User: The target is UPF0223 protein lwe1035 from Listeria welshimeri serovar 6b.

Target sequence: MEYSYPLNPDWTTEEMTIVVQFLEAIERAYEKGIDTVELKDKYKEFKQVVPAKGEEKRIGIDFEKASGYSAYKVMQLVKNATTSKIKMQP

Starting nanobody, numbered sequentially like the target: EVQLVESGGRLVRTGGSLRLSCAASGFTFSESVMGWFRQAPGKEREVVAAISTDPSRTWHADSVKGRFTISRDNAKNTVYLQMNSLKPEDTAVYYCAALVRIPGTPLYSLYWGQGTQVTVSS

Predicted complex (target, then binder):
């Protein structure tokens, strides 16, 4: 299933690609599960593009409205993870 | 209806060259960010290259820099991937992708083509 992505039109193509890859990782966490290290790495790159907490929250809210998936909840689970895989419940 | 139709994938030998094309319709092509992704068997789909609405602004993954070149022809609504110095590791289904802004919103829709198979033999 393909979803709409909240992207900033002022970002470079590289920045947009990084953010899309992170949001796709959030989708995978809900749909199939995703490797914990992979998700942490994609979040790290995402934070280089979106260092401000307010904008991160806005993107997460907009993405949840479009997809039903919460980046915030996924990252909270990652913070507490003791397993090699992250798999969310809808 | 948005349509992306890839072509040009085939079997080539290591060191060979290949050019992929993607014909786009159903959206304002000149206002979209275009890209190529690939998916090797058993692996996640990965981004290979992307090109902005300004054809001079491109990005390539480190694994293909110097070997692959993305380009676009806005008059023909077509995006290309020139693939040189091909390696067995480049074997994958290659997908054309478009990021199309939803008017009046901060959202972009991501569209995919059907894929074209590239196989690089030793």
């Amino acid at each position: 299933m393909e979803y709409s992505y909240p992207l900033n039109p002022d970002w470079t193509t590289e920045e947009m690609t990084i953010v899309v890859q992170f949001l796709e990782a959030i989708e995978r966490a809900y749909e199939k599960g995703i490797d914990t290290v992979e998700l942490k790495d994609k979040y790290k790159e995402f934070k280089q593009v979106v260092p401000a907490k307010g904008e991160e929250k806005r993107i997460g809210i907009d993405f949840e409205k479009a997809s039903g998936y919460s980046a915030y909840k996924v990252m909270q689970l990652v913070k507490n993870a003791t397993t090699s895989k992250i798999k969310m419940q809808p | 209806e948005v349509q992306l139709v890839e072509s040009g994938g085939r079997l080539v030998r290591t060191g060979g060259s290949l050019r992929l094309s993607c014909a786009a319709s159903g959206f304002t092509f000149s206002e979209s960010v275009m890209g190529w992704f690939r998916q090797a068997p058993g692996k996640e789909r990965e981004v290979v290259a992307a090109i902005s609405t300004d054809p001079s602004r491109t990005w390539h993954a480190d694994s293909v820099k110097g070997r692959f070149t993305i380009s676009r022809d806005n008059a023909k609504n077509t995006v290309y991937l020139q693939m040189n110095s091909l390696k067995p590791e480049d074997t994958a289904v290659y997908y054309c992708a478009a990021l199309v802004r939803i008017p009046g919103t901060p959202l972009y829709s991501l569209y995919w083509g059907q894929g074209t198979q590239v196989t690089v033999s030793s």

Advisor: Every structure and outcome here comes from comparing computed predictions, not from measurement.

User: How does the Y108T mutant fare against the starting design?

Advisor: It is predicted to fare worse. In the binder's CDR3 loop, Tyr108 forms a backbone hydrogen bond with target Tyr5 and rests against target Leu7. Threonine gives no reliable pose, perhaps because it is too small to replace the ring.

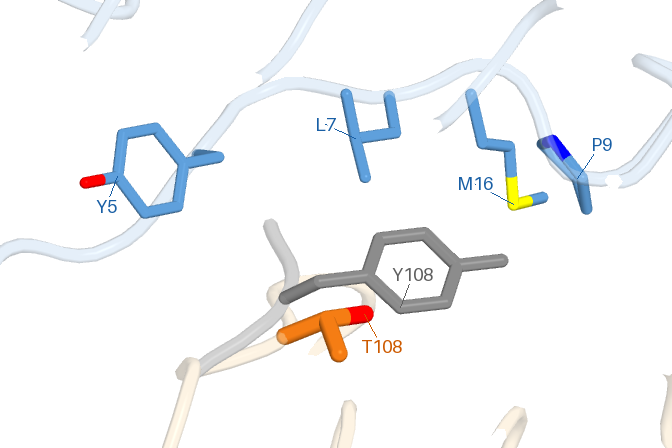
Y108T overlaid on the earlier pose, with the old side chain gray, the new one orange, and target Tyr5 and Leu7 blue. These views use one predicted model apiece and draw its polar contacts as dashes; the description keeps to bonds found in a majority of the models.

User: Would L99D+P106S+Y108N make the complex more or less stable?

Advisor: Much less stable, by prediction. Binder Leu99 ordinarily touches target Leu7 and Val20, while binder Pro106 and Tyr108 pair with the target's backbone. The mutant cannot be placed confidently. Polar replacements may suit this greasy patch poorly, but their effects cannot be separated.

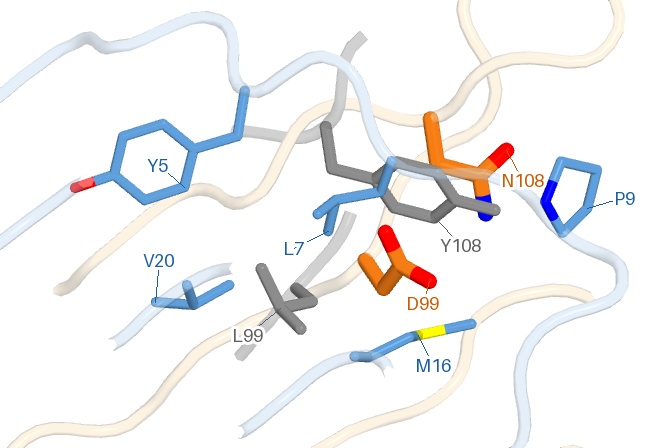
Y108N and L99D beside target Tyr5, Leu7 and Val20.

User: Claim: V33L+R101V+Y108D is a better predicted binder than the running best. Agree?

Advisor: Disagree; it is predicted to bind far worse. Binder Val33 only grazes target Thr13 and Met16, and binder Arg101 lies against target Pro9. The new pose is uncertain. Replacing binder Tyr108 with a charge beside target Leu7 is one plausible cost.

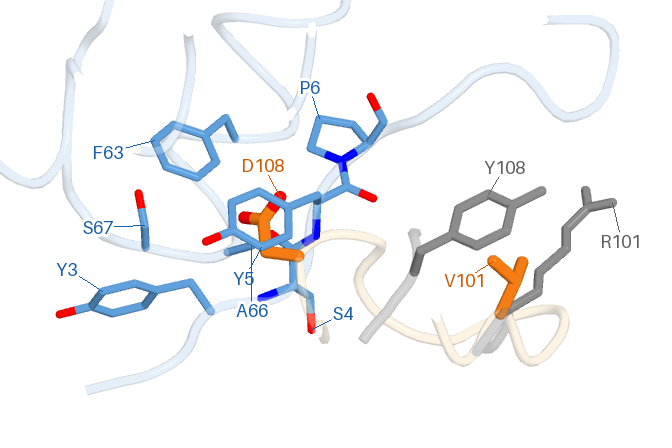
Y108D and R101V overlaid on the earlier pose, with target Tyr3, Tyr5 and Pro6.

User: Does R57Y+P106L+Y108R weaken the interaction?

Advisor: Yes, the predicted interaction weakens greatly. Binder Arg57 only brushes target Thr13, but binder Pro106 and Tyr108 bond to the backbones of target Leu7 and Tyr5. Losing proline's rigidity and tyrosine's ring may unsettle that pairing, though no dependable pose shows it.

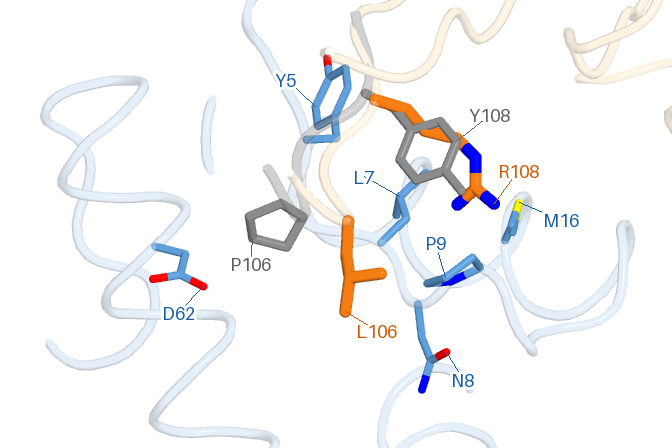
Y108R and P106L overlaid on the earlier pose, near target Tyr5, Leu7 and Asp62.

User: In which direction does L99V push binding?

Advisor: Downward, in the prediction. Binder Leu99 reaches from CDR3 to target Leu7 and Val20. Valine is also hydrophobic but may be too short, an inference only, since its placement is unresolved.

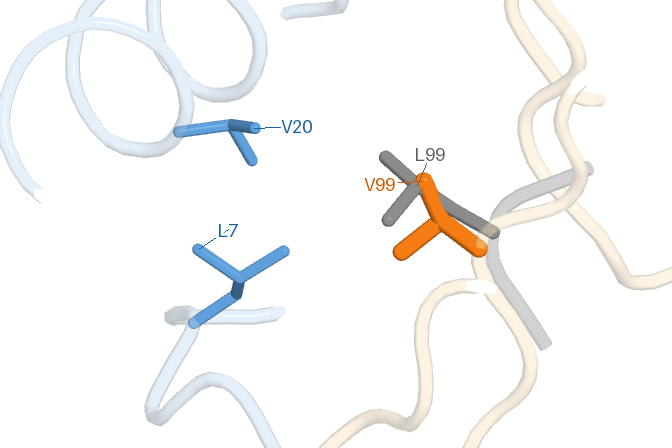
L99V with target Leu7 and Val20.

User: How does L107I fare against the running best?

Advisor: About equally, as modelled, so the starting design stays. Binder Leu107 touches target Ser4 and Pro6, whereas isoleucine touches Tyr5 and Pro6. Binder Leu110 also gains a backbone hydrogen bond with target Tyr3. A similarly sized hydrophobic residue seems tolerated.

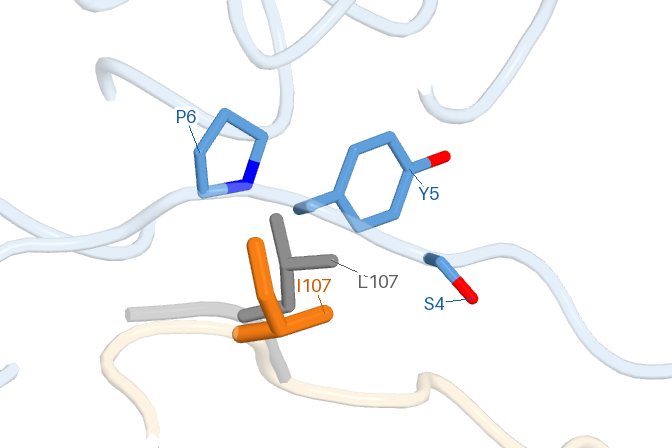
L107I with target Ser4, Tyr5 and Pro6.

User: Would R101Y make the complex more or less stable?

Advisor: More stable, by prediction, and it becomes the running best. Binder Arg101 leans on target Pro9, while tyrosine finds no lasting target contact. Elsewhere, binder Pro106 meets target Asp62, binder Leu107 meets target Ala66, and binder Leu110 pairs with target Tyr3's backbone. The benefit may be indirect, through CDR3's shape.

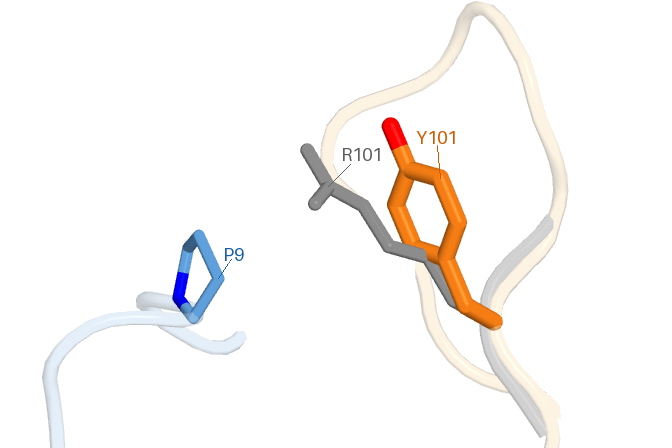
R101Y with target Pro9.

User: Claim: with R101Y carried forward, Y108N improves predicted binding. Agree?

Advisor: Disagree; predicted binding is far worse, with no trustworthy pose. Asparagine could in principle keep the backbone bond to target Tyr5, so the loss suggests that tyrosine's side chain, lying against target Leu7, matters.

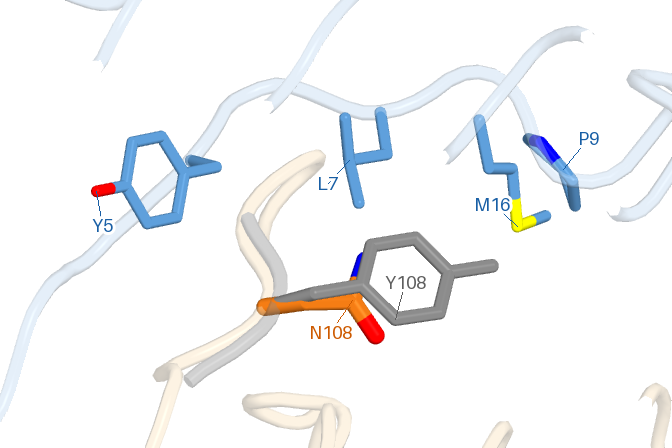
Y108N with target Tyr5, Leu7, Pro9 and Met16.

User: Does Y108R weaken the interaction?

Advisor: Yes, the modelled interaction weakens sharply, and its geometry is uncertain. Arginine is large, but also flexible and charged, so bulk alone apparently cannot replace tyrosine beside target Tyr5 and Leu7.

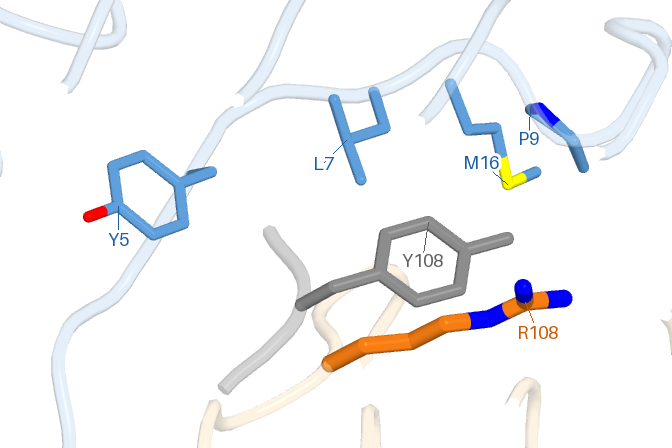
Y108R overlaid on the earlier pose, near target Tyr5 and Leu7.

User: In which direction does S52Q push binding?

Advisor: Predicted binding stays about level, and the substitution is not kept. Binder Ser52, in CDR2, has a backbone hydrogen bond with target Thr13. Glutamine merely skims target Trp11, Thr12, Thr13 and Met16, so that bond appears dispensable.

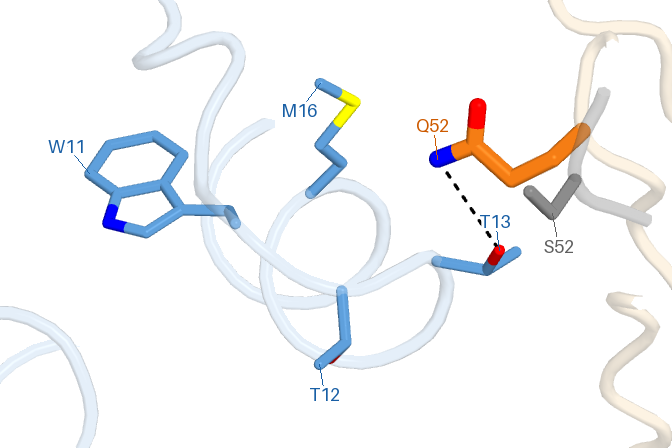
S52Q with target Trp11, Thr12, Thr13 and Met16.

User: How does L107F compare with the running best?

Advisor: It is predicted to fare worse. Binder Leu107 now touches target Tyr5, Pro6 and Ala66. Phenylalanine adds target Ser4 and Asp62, but binder Pro106 loses its own contact with that aspartate. Since isoleucine is tolerated, the larger ring may be displacing the loop.

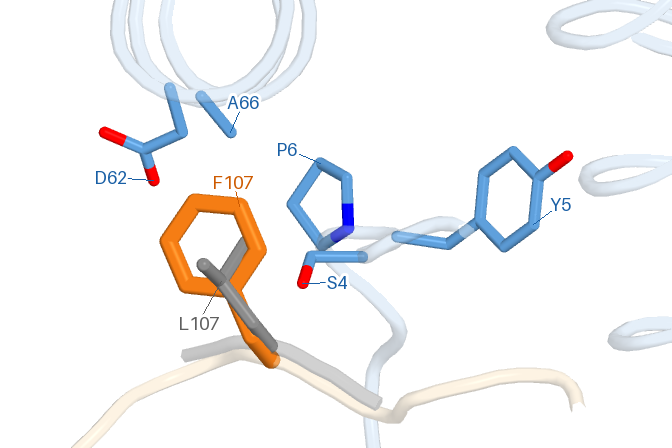
L107F with target Ser4, Tyr5, Pro6, Asp62 and Ala66.

User: Would W59Y+Y108L+S109Y make the complex more or less stable?

Advisor: Far less stable, as computed, with no convincing pose. Binder Trp59, in CDR2, covers target Glu14 and Thr17, while binder Ser109 hardly reaches target Tyr3 and Ser4. Leucine keeps binder position 108 hydrophobic, but the accompanying substitutions prevent judging it alone.

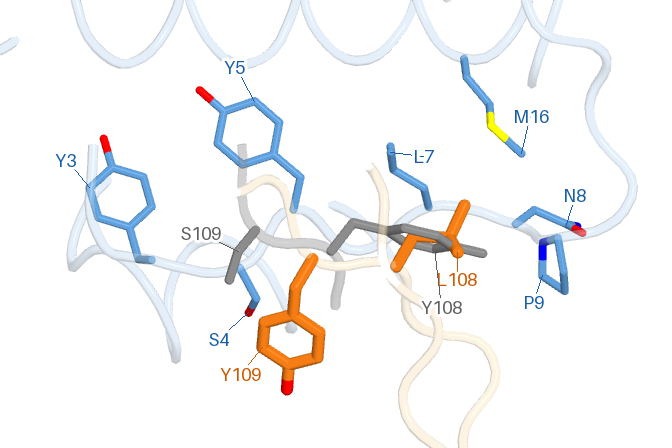
Y108L and S109Y with target Tyr3, Ser4, Tyr5 and Leu7.

User: Claim: W59H+Y108V+L110V improves predicted binding. Agree?

Advisor: Disagree; it is expected to bind far worse. All three side chains shrink, at sites facing target Glu14 and Thr17, Leu7, and Tyr5 respectively. Lost packing is plausible, although the new contacts cannot be established.

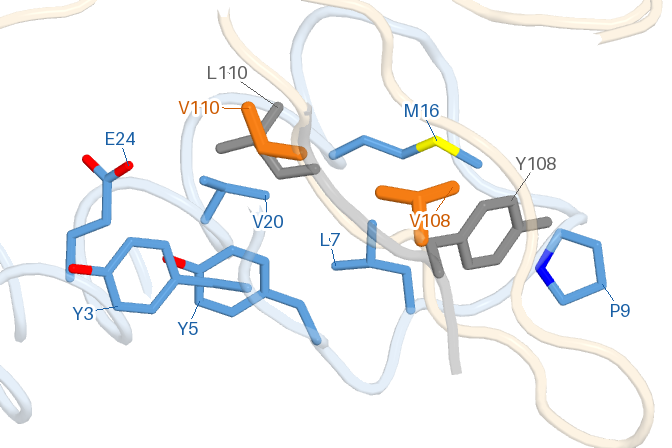
Y108V and L110V overlaid on the earlier pose, near target Tyr3, Tyr5 and Leu7.

User: Does S52L+W59T+Y111K weaken the interaction?

Advisor: Yes, greatly in the prediction, even with binder Tyr108 intact. Beforehand, binder Ser52 bonds to target Thr13, binder Trp59 lies along the same helix, and binder Tyr111 touches target Glu2. No clear pose emerges. Removing two aromatic surfaces may hurt, but neither change is isolated.

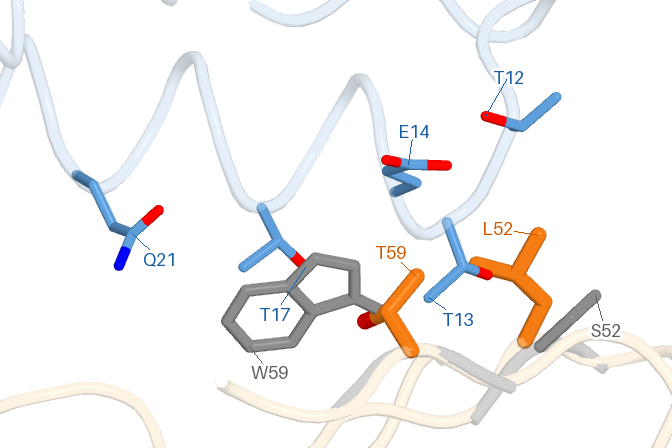
W59T and S52L overlaid on the earlier pose, near target Thr13, Glu14 and Thr17.

User: In which direction does A50S+Y108V+S109V push binding?

Advisor: Steeply downward, as modelled, leaving the pose in doubt. Binder Ala50 has only glancing contact with target Thr13 and Thr17, as does binder Ser109 with target Tyr3 and Ser4. Losing binder Tyr108 is a likely contributor, given the single substitutions there.

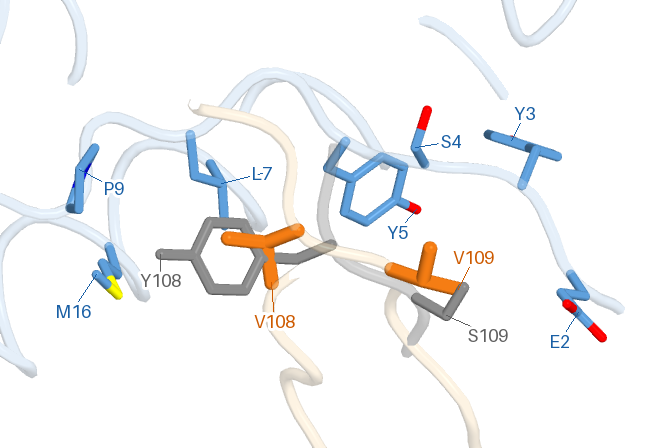
Y108V and S109V with target Tyr3, Ser4, Tyr5 and Leu7.

User: How does I51Y+I102K+L110R fare?

Advisor: Far better, by prediction, and it becomes the running best. Binder Ile102 scarcely reaches target Ser4, whereas lysine forms a salt bridge with target Glu2. Binder Arg110 keeps leucine's backbone bond to target Tyr3, shifts its packing from target Tyr5 to Tyr3, and forms a salt bridge with target Glu24. Binder position 51 grazes target Thr13 either way.

Elsewhere, binder Ser52 and Arg57 gain hydrogen bonds to target Thr13, binder Leu99 trades target Leu7 for Tyr5, and binder Tyr111 leaves target Glu2. Complementary charge plausibly explains the gain, though no substitution earns credit alone.

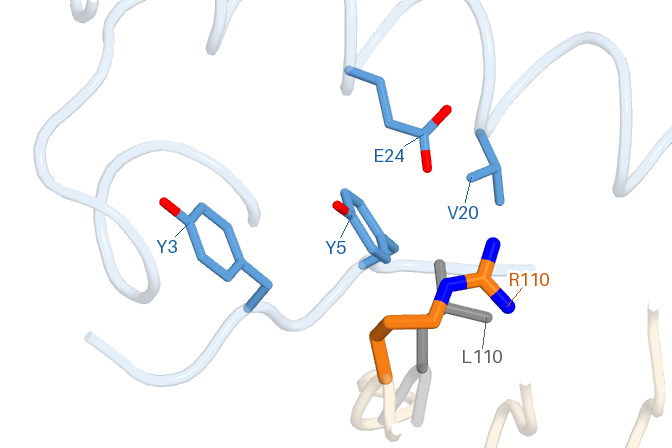
L110R with target Tyr3, Tyr5, Val20 and Glu24.

User: Would Y51Q+K102R+L107N make that complex more or less stable?

Advisor: Much less stable, by prediction, with no reliable pose. Binder Tyr51 has little contact to lose, and arginine preserves the positive charge facing target Glu2. Asparagine may poorly replace leucine against target Ser4, Pro6 and Ala66, but the cause is unresolved.

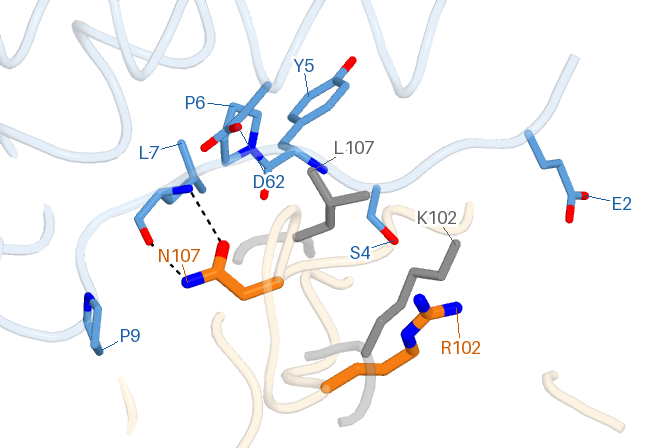
L107N and K102R with target Glu2, Ser4 and Pro6.

User: Which design ranks best overall?

Advisor: The one carrying I51Y+R101Y+I102K+L110R, predicted to bind far better than the start, with a confidently modelled interface.

Its sequence: EVQLVESGGRLVRTGGSLRLSCAASGFTFSESVMGWFRQAPGKEREVVAAYSTDPSRTWHADSVKGRFTISRDNAKNTVYLQMNSLKPEDTAVYYCAALVYKPGTPLYSRYWGQGTQVTVSS

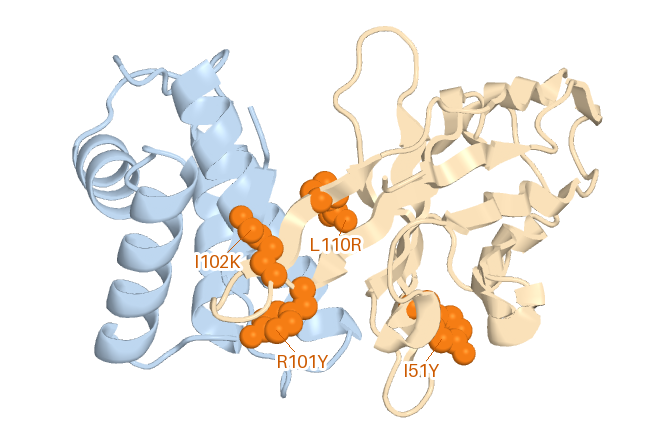
The final complex, with the target pale blue, the binder pale orange, and side chains differing from the start as orange spheres.

User: What does this target want from a binder?

Advisor: The predictions favor a CDR3 whose positions 106, 108 and 110 pair with the backbones of target Leu7, Tyr5 and Tyr3. On the binder, they prefer tyrosine at 108, leucine at 99, leucine or isoleucine at 107, and tyrosine over arginine at 101.

They also appear to favor complementary charges: binder Lys102 and Arg110 face target Glu2 and Glu24, while the binder's unvaried framework Glu44 pairs with target Arg28 and Lys32. Binder Trp59 covers target Thr13, Glu14 and Thr17, though it is only replaced in combinations.

The predictions argue against small, polar or charged replacements for binder Tyr108, shortening binder Leu99, and a bulky ring at binder position 107.